Biochemist: What surface does this nanobody cover on its target, a polyketide cyclase / dehydrase and lipid transport protein from Actinomycetes?

Target: MPQVDVVDETFVVAPPGAVAAVFADPAAWRGFWPDLRPKVYADRGDEGMRWTVTGALTGTMEVWLEPVLDGTLLHYFLRADLPGSPSPRRLHREKTRRQLAAKALAFRLKTILEDGRAPGCAP

Starting nanobody: EVQLVESGGGLVQAGESLRLSCAASGSISSLGSSGWYRQPPGKQREGVAAILLSGKALYAESVKGRFAISKANAKNTVYLQMNSLRPEDTAVYYCKVFANYEFYWGQGTQVTVSS

Folding the sequences together gives this model.
């Protein structure tokens, strides 16, 4: 069982391909996860992306893209461990930090993708 | 393994109501987002409603104000209340849930709305 097990869901009013394109750009990963080093182990195109991660945590990270109604439901997973033998307090802080980071990522995606797709406008 | 069972479908008159249920059973460690889809005769399957992990509900425009999605987490069950039914709502209705880090589909339940 991973020490850090984060699950987050966010609905973005954009097609799955547009969401996938954001995650397919390695230049964006440093901004999203500045203390992690993601390495792709499965590129699923419009269905999402799966990484191994190293750096501040070691484990896996995934996004799954589900077309839902007029947009995409983003499912985010981080399943990773802190180095060494972290105290329960350190572990709790890390879980909280990564949950907040997942919400911040979701907000950033909405800003990038929804602001450029006003109602009635072509992409 | 997770199994989904839809119930509550049937034949009704236009203007009547039905309540669909989708009960998830089996080895469930977590129940995530859930949704209802429908496939009208001779048409592609389309989304109807979704309820997110947060409890936020989303609806297709064609059903807003008439349908309401809800869930009972203690029962691992998602519901679709369908009011003011129209013949155009005739379809096989499917639930889709995210559980155990996988997506699962139900077998479907027929809803037929006669004029």
């Amino acid at each position: 069982m991973p020490q850090v097990d984060v699950v987050d869901e966010t609905f973005v009013v954009a097609p799955p391909g547009a969401v996938a394109a954001v995650f397919a750009d390695p230049a964006a990963w440093r901004g999203f996860w500045p203390d992690l080093r993601p390495k792709v182990y499965a590129d699923r195109g419009d269905e999402g992306m799966r990484w191994t991660v190293t750096g501040a945590l070691t484990g896996t990270m995934e996004v799954w893209l589900e077309p839902v109604l007029d947009g995409t439901l983003l499912h985010y997973f981080l399943r990773a461990d802190l180095p060494g033998s972290p105290s329960p307090r350190r572990l709790h802080r890390e879980k909280t930090r990564r949950q907040l980071a997942a919400k911040a990522l979701a907000f950033r995606l909405k800003t990038i993708l929804e602001d450029g797709r006003a109602p009635g406008c072509a992409p | 393994e997770v199994q989904l069972v839809e119930s509550g479908g049937g034949l009704v008159q236009a203007g009547e109501s039905l309540r669909l249920s989708c009960a998830a059973s089996g080895s469930i460690s977590s129940l995530g987002s859930s949704g209802w889809y429908r496939q009208p005769p001779g048409k592609q399957r389309e989304g109807v409603a979704a309820i997110l992990l947060s409890g936020k509900a989303l609806y297709a425009e064609s059903v807003k104000g008439r349908f309401a999605i809800s869930k009972a987490n203690a029962k691992n069950t998602v519901y679709l209340q369908m009011n003011s039914l129209r013949p155009e709502d005739t379809a096989v209705y499917y639930c889709k849930v995210f559980a155990n880090y996988e997506f699962y589909w139900g077998q479907g339940t027929q809803v037929t709305v006669s004029s």

Structural biologist: It covers beta strands where the target's acidic E9 and E66 lie among F11, W64, L73, H75 and F77. Numbering is sequential along each chain, not by an antibody scheme. Structures and outcomes alike are computed rather than measured, with each effect drawn from comparing predicted interfaces.

Biochemist: Were the binder to carry G32S in CDR1, how would it fare?

Structural biologist: G32 only grazes target E9. The variant is likely on par with its parent, meaning the best design so far. Serine adds a hydrogen bond to E9 without evident benefit, so glycine stays.

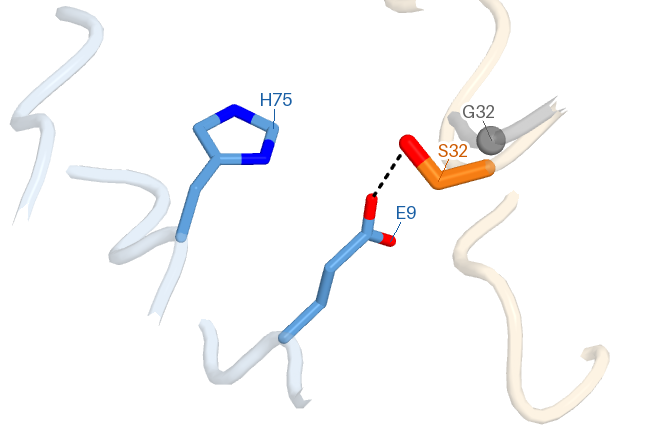
G32S near target E9 and H75, with the old side chain gray, the new one orange and target residues blue. Here and below, any dashes link polar atoms that lie close in one sampled model; the discussion ignores those that don't recur across predictions.

Biochemist: Is Y101F in CDR3 an improvement or a regression?

Structural biologist: Y101 rests against target F77. The prediction is a regression, and tyrosine stays. The variant cannot be placed reliably, so contacts offer no explanation, though a polar tip may matter here.

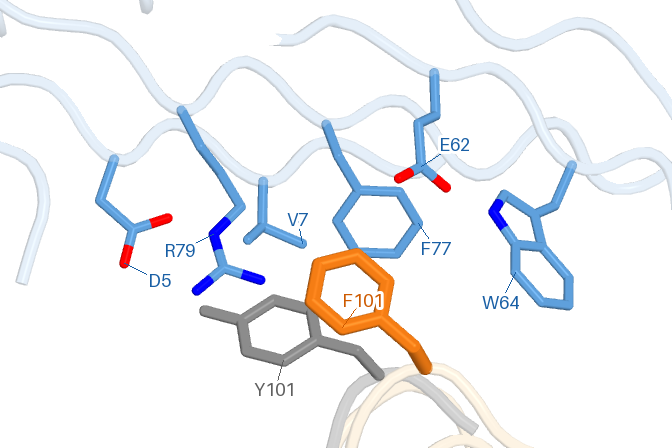
Y101F with target E62, W64, F77 and R79.

Biochemist: How do L31I, L53R and L58Y together affect affinity?

Structural biologist: L31 in CDR1 has no consistent target contact. In CDR2, L53 lies against target E9 and makes a backbone hydrogen bond to it, while L58 meets target F11. Predicted affinity increases, making this the parent. I31 remains uninvolved, R53 keeps the backbone bond and packs against target V7, and Y58 meets F11. Aromatic pairing and positive charge near E9 may help, but no mutation can be credited separately.

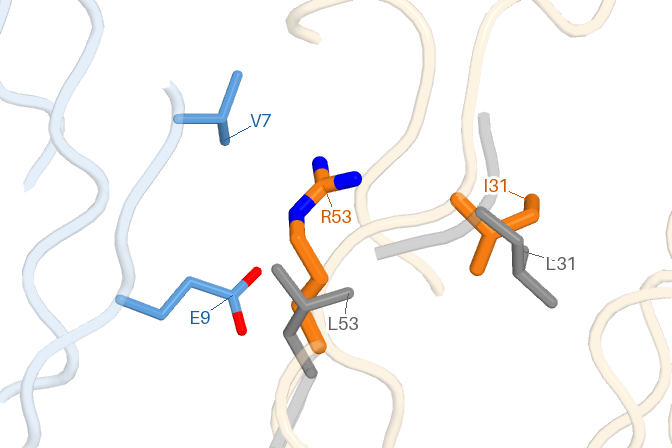
L53R and L31I with target V7 and E9.

Biochemist: How would that parent fare with S33G and Y58G?

Structural biologist: S33 in CDR1 makes a backbone hydrogen bond to target E9, and Y58 touches target F11. It would likely fare far worse, so neither is kept. No dependable binding arrangement emerges. Two glycines could loosen the loops, besides removing the ring against F11.

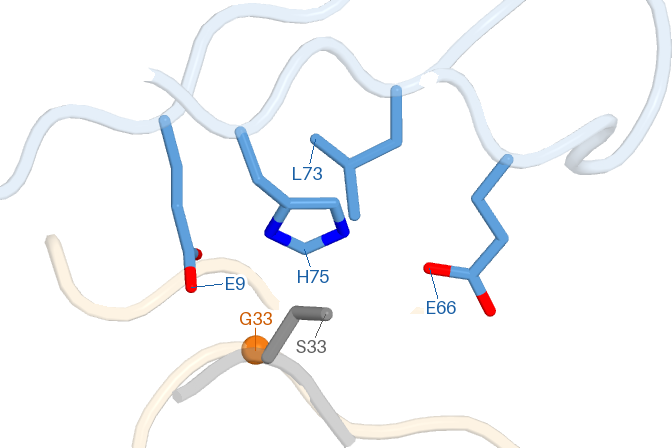
S33G with target E9, E66, L73 and H75.

Biochemist: Is Y101R a step forward or back for binding?

Structural biologist: In this parent, Y101 touches target F77 and hydrogen-bonds to target R79. A large improvement is predicted, and the mutation is carried forward. Arginine still lies against F77 and forms a salt bridge with target E62, while binder L52 gains contact with target E9. The new charge pair presumably outweighs repulsion from the nearby R79.

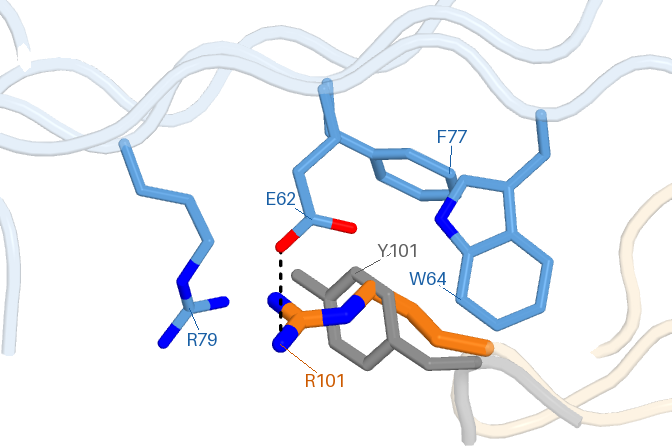
Y101R with target E62, W64, F77 and R79.

Biochemist: What does L52P in CDR2 do to affinity?

Structural biologist: L52 sits against target E9 and L73. Modelled affinity falls sharply, so leucine stays. Proline keeps only L73, and binder R101 now presses against target R79. Proline's shorter reach and constrained backbone probably fit this spot poorly.

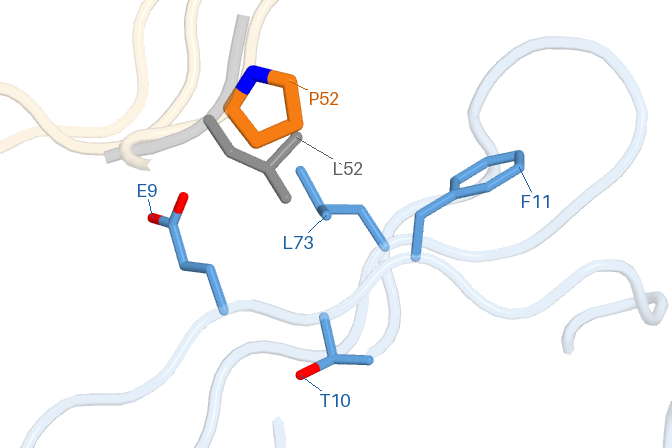
L52P with target E9, T10, F11 and L73.

Biochemist: Were the binder to carry R101G, how would it compare?

Structural biologist: R101 pairs with target E62 and lies on F77, close to R79. The variant is likely far worse and is dropped. Glycine merely brushes target W64, while binder L52 loses target E9 and binder F98 loses W64. Removing the salt bridge and its accompanying packing seems to unsettle the wider interface.

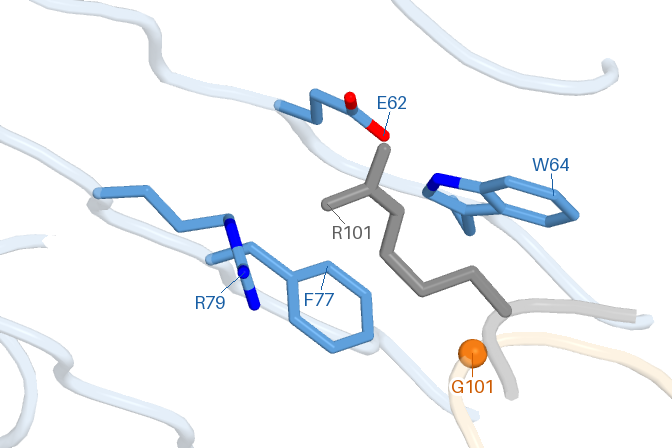
R101G with target E62, W64, F77 and R79.

Biochemist: Is S30D with F103Y an improvement or a regression?

Structural biologist: S30 in CDR1 makes no lasting contact, and F103 in CDR3 rests on target W64 and E66. This is a predicted improvement and becomes the parent. D30 skims target F77, Y103 keeps both partners, and binder R53 gains packing against target E9. These small shifts don't reveal which mutation is responsible.

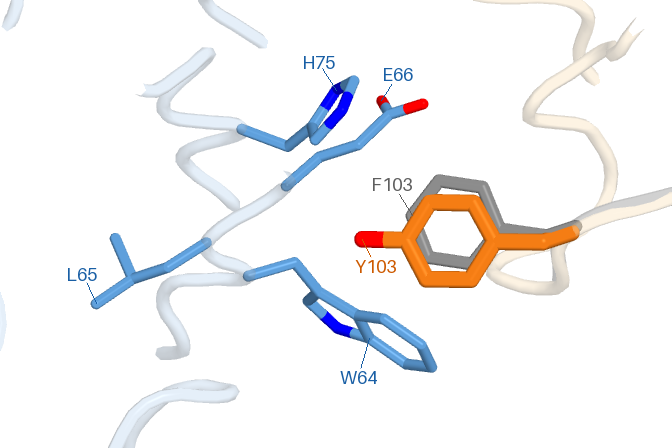
F103Y with target W64, L65, E66 and H75.

Biochemist: Evaluate the effect of Y58W, F98Y and Y103F on affinity.

Structural biologist: Y58 meets target F11, F98 in CDR3 nestles against target W64, H75 and F77, and Y103 covers W64 and E66. Expected affinity drops steeply, and the parent stands. There is no trustworthy placement to inspect. The larger side chains at 58 and 98 might crowd their sites, but the cause is unresolved.

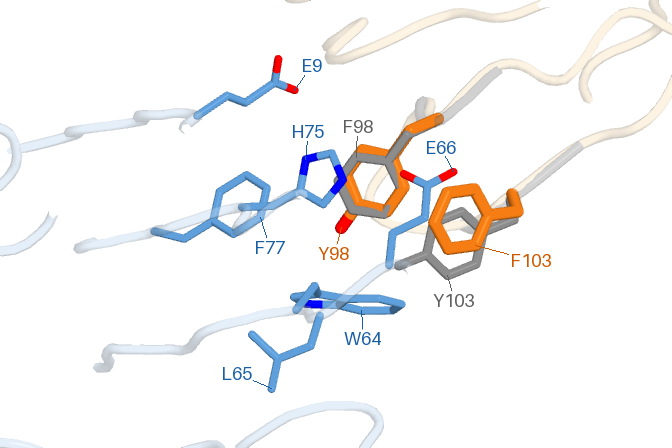
F98Y and Y103F, laid onto the parent's pose, with target W64, E66, H75 and F77.

Biochemist: How would Y103L fare alone?

Structural biologist: Y103 lies against target W64 and E66. Leucine is likely worse, so tyrosine stays. It reaches both partners, and binder K96 gains packing on E66, but binder R53 and R101 lose their packing on target E9 and W64, respectively. A flat ring may seat the binder better than a branched chain.

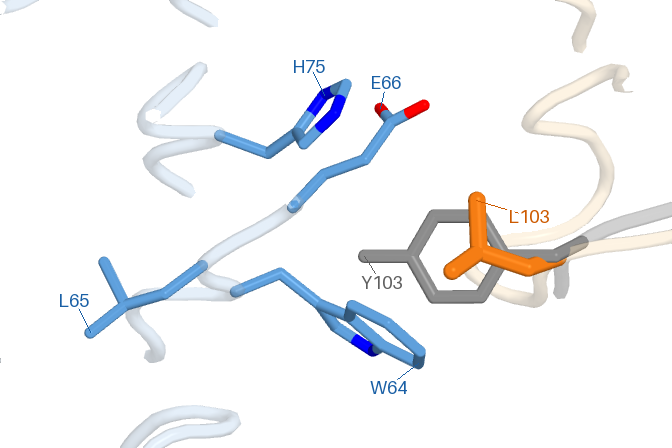
Y103L with target W64, L65, E66 and H75.

Biochemist: Do F98L and R101Y together improve binding or set it back?

Structural biologist: F98 touches target W64, H75 and F77, while R101 shares W64 and F77 and pairs with target E62. A large regression is predicted, and neither is kept. The variant finds no convincing position on the target. Tyrosine cannot form the salt bridge, and leucine may fill the aromatic patch less well.

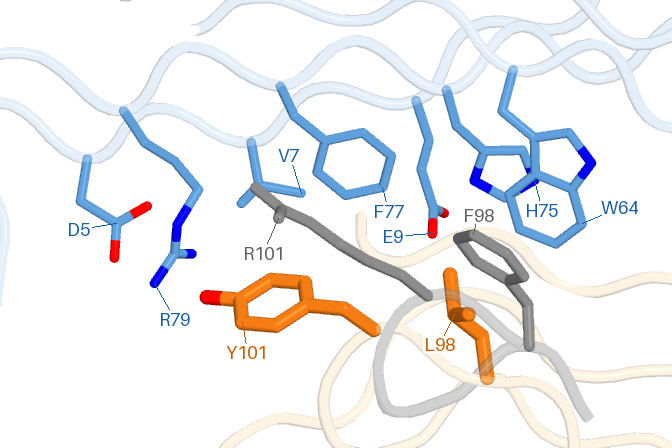
R101Y and F98L with target W64, H75, F77 and R79.

Biochemist: What happens to affinity with S33H, A50I and Y103K?

Structural biologist: S33 has its backbone bond to target E9, A50 in CDR2 just reaches target V68 and L69, and Y103 covers target W64 and E66. Computed affinity decreases greatly, leaving the parent unchanged. H33 adds a hydrogen bond to E9 and packs against it and target L73, and I50 settles onto V68 and L69. However, K103 keeps only W64, and binder R53 and R101 lose packing on E9 and W64, respectively. The added bulk may shift the binder, compounding the loss of the ring.

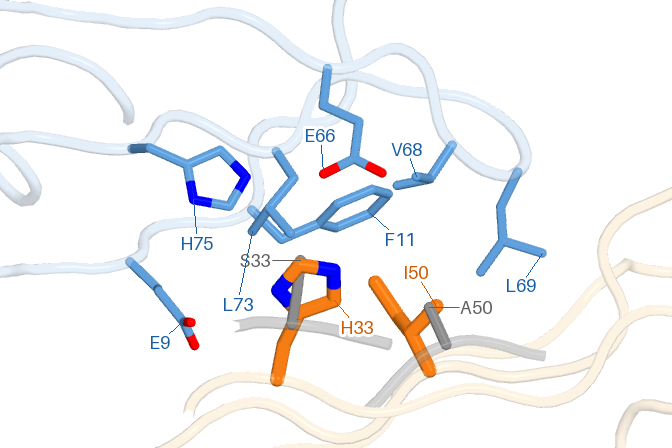
S33H and A50I with target E9, V68, L69 and L73.

Biochemist: Were the binder to carry Y59F in CDR2, how would it do?

Structural biologist: Y59 only brushes target L69. The variant is likely on par, and the parent is retained. Phenylalanine makes the same glancing contact, suggesting that the hydroxyl contributes little.

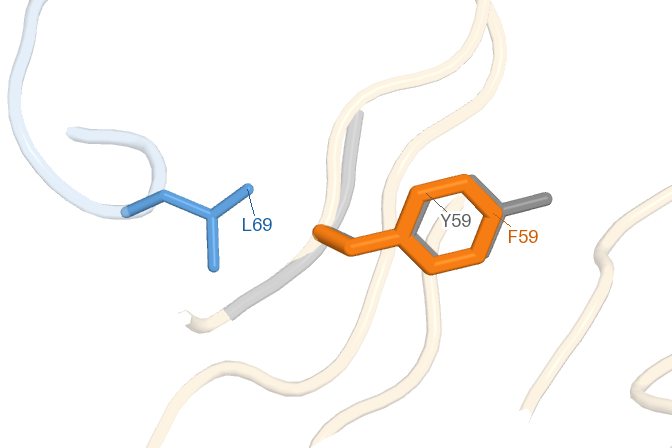
Y59F beside target L69.

Biochemist: Is A50W with F98H a gain or a loss?

Structural biologist: A50 grazes target V68 and L69, and F98 spans target W64, H75 and F77. The prediction is a large loss, so both are discarded. W50 packs against target V68 and L73, and binder S33 gains a hydrogen bond to target E9, but H98 keeps only W64. Binder R53 and R101 again lose packing on E9 and W64. Crowding at 50, a more polar ring at 98, or both could be responsible.

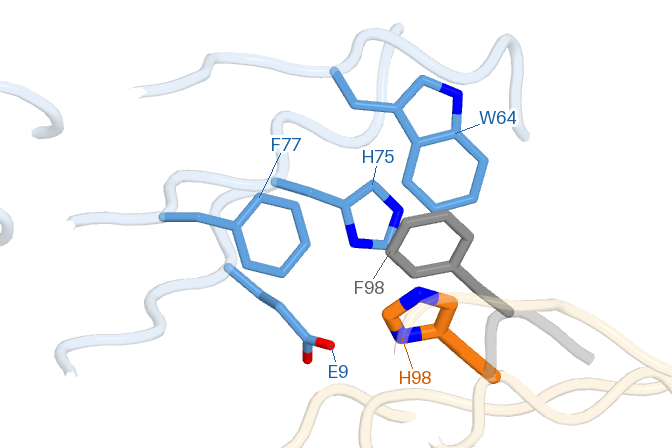
F98H with target E9, W64, H75 and F77.

Biochemist: How does affinity respond to S33Y, Y59I and Y103K?

Structural biologist: S33 makes its backbone bond to target E9, Y59 skims target L69, and Y103 rests on target W64 and E66. Predicted affinity decreases, and the parent stays. Y33 keeps the backbone bond, hydrogen-bonds to E66 and packs against target E66, L73 and H75. I59 still skims L69. K103 loses W64 and scarcely reaches E66, and binder R53 loses its E9 packing. The gains at 33 apparently fail to offset these losses.

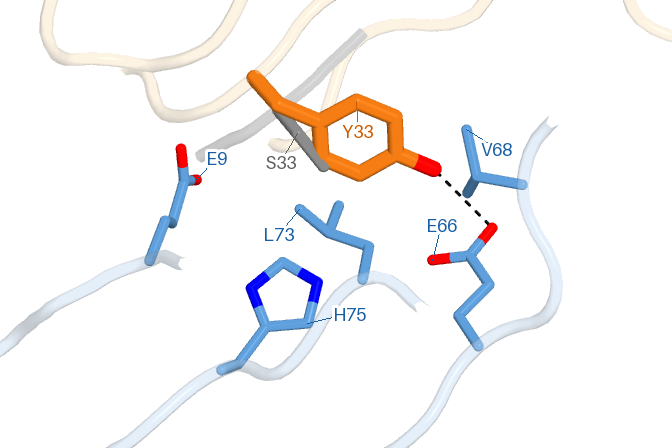
S33Y with target E9, E66, L73 and H75.

Biochemist: How would the binder fare with S33D, L52F and F98V?

Structural biologist: S33 bonds to target E9, L52 touches target E9, T10 and L73, and F98 meets target W64, H75 and F77. It would likely fare far worse, so none is kept. D33 touches L73 but brings negative charge near target E9 and E66. F52 contacts target F11 and L73, and V98 retains only W64. Binder R53 trades target V7 for a salt bridge with E9, and binder R101 loses W64. Repulsion and reduced packing plausibly both contribute.

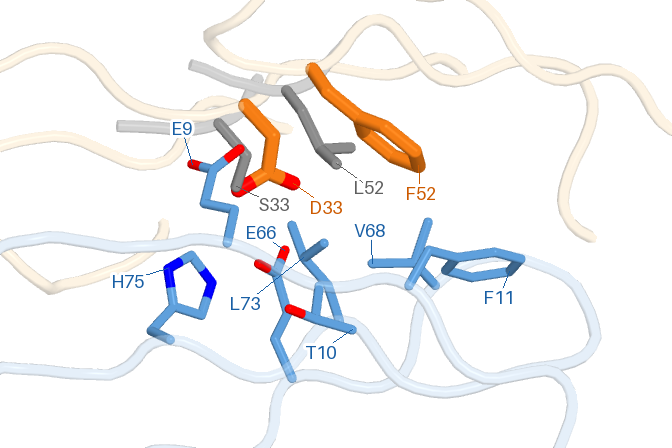
S33D and L52F with target E9, F11, E66 and L73.

Biochemist: Which design comes out best overall?

Structural biologist: The one carrying S30D, L31I, L53R, L58Y, Y101R and F103Y. It is predicted to bind far better than the starting nanobody, with a confidently modelled interface.

Its sequence: EVQLVESGGGLVQAGESLRLSCAASGSISDIGSSGWYRQPPGKQREGVAAILRSGKAYYAESVKGRFAISKANAKNTVYLQMNSLRPEDTAVYYCKVFANREYYWGQGTQVTVSS

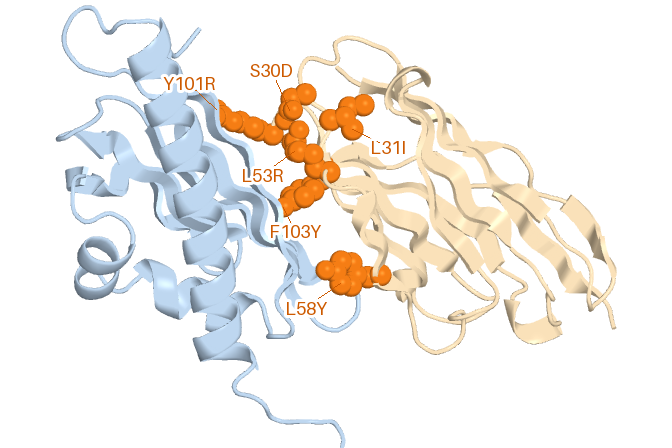
The whole final complex, with the target pale blue, the binder pale orange and side chains that differ from the start as orange spheres.

Biochemist: What does this target want from a binder?

Structural biologist: In CDR3, the predictions favor aromatic packing flanked by positive charge. Arginine at 101 has the clearest support, pairing with target E62 while lying on W64 and F77. Binder K96 pairs with target E66, though it is never varied. Position 103 favors a ring against W64 and E66, and phenylalanine appears to suit 98, although its replacements all come with other mutations.

Elsewhere, the predictions favor backbone hydrogen bonds to target E9 from binder S33 and R53, leucine at 52 against target E9, T10 and L73, and probably tyrosine at 58 against target F11.

They argue against proline at 52, glycine or phenylalanine at 101, and leucine at 103. Less directly, combined mutations warn against lysine at 103, glycine or aspartate at 33, and bulk at 33 or 50, where new contacts come alongside losses elsewhere in the interface.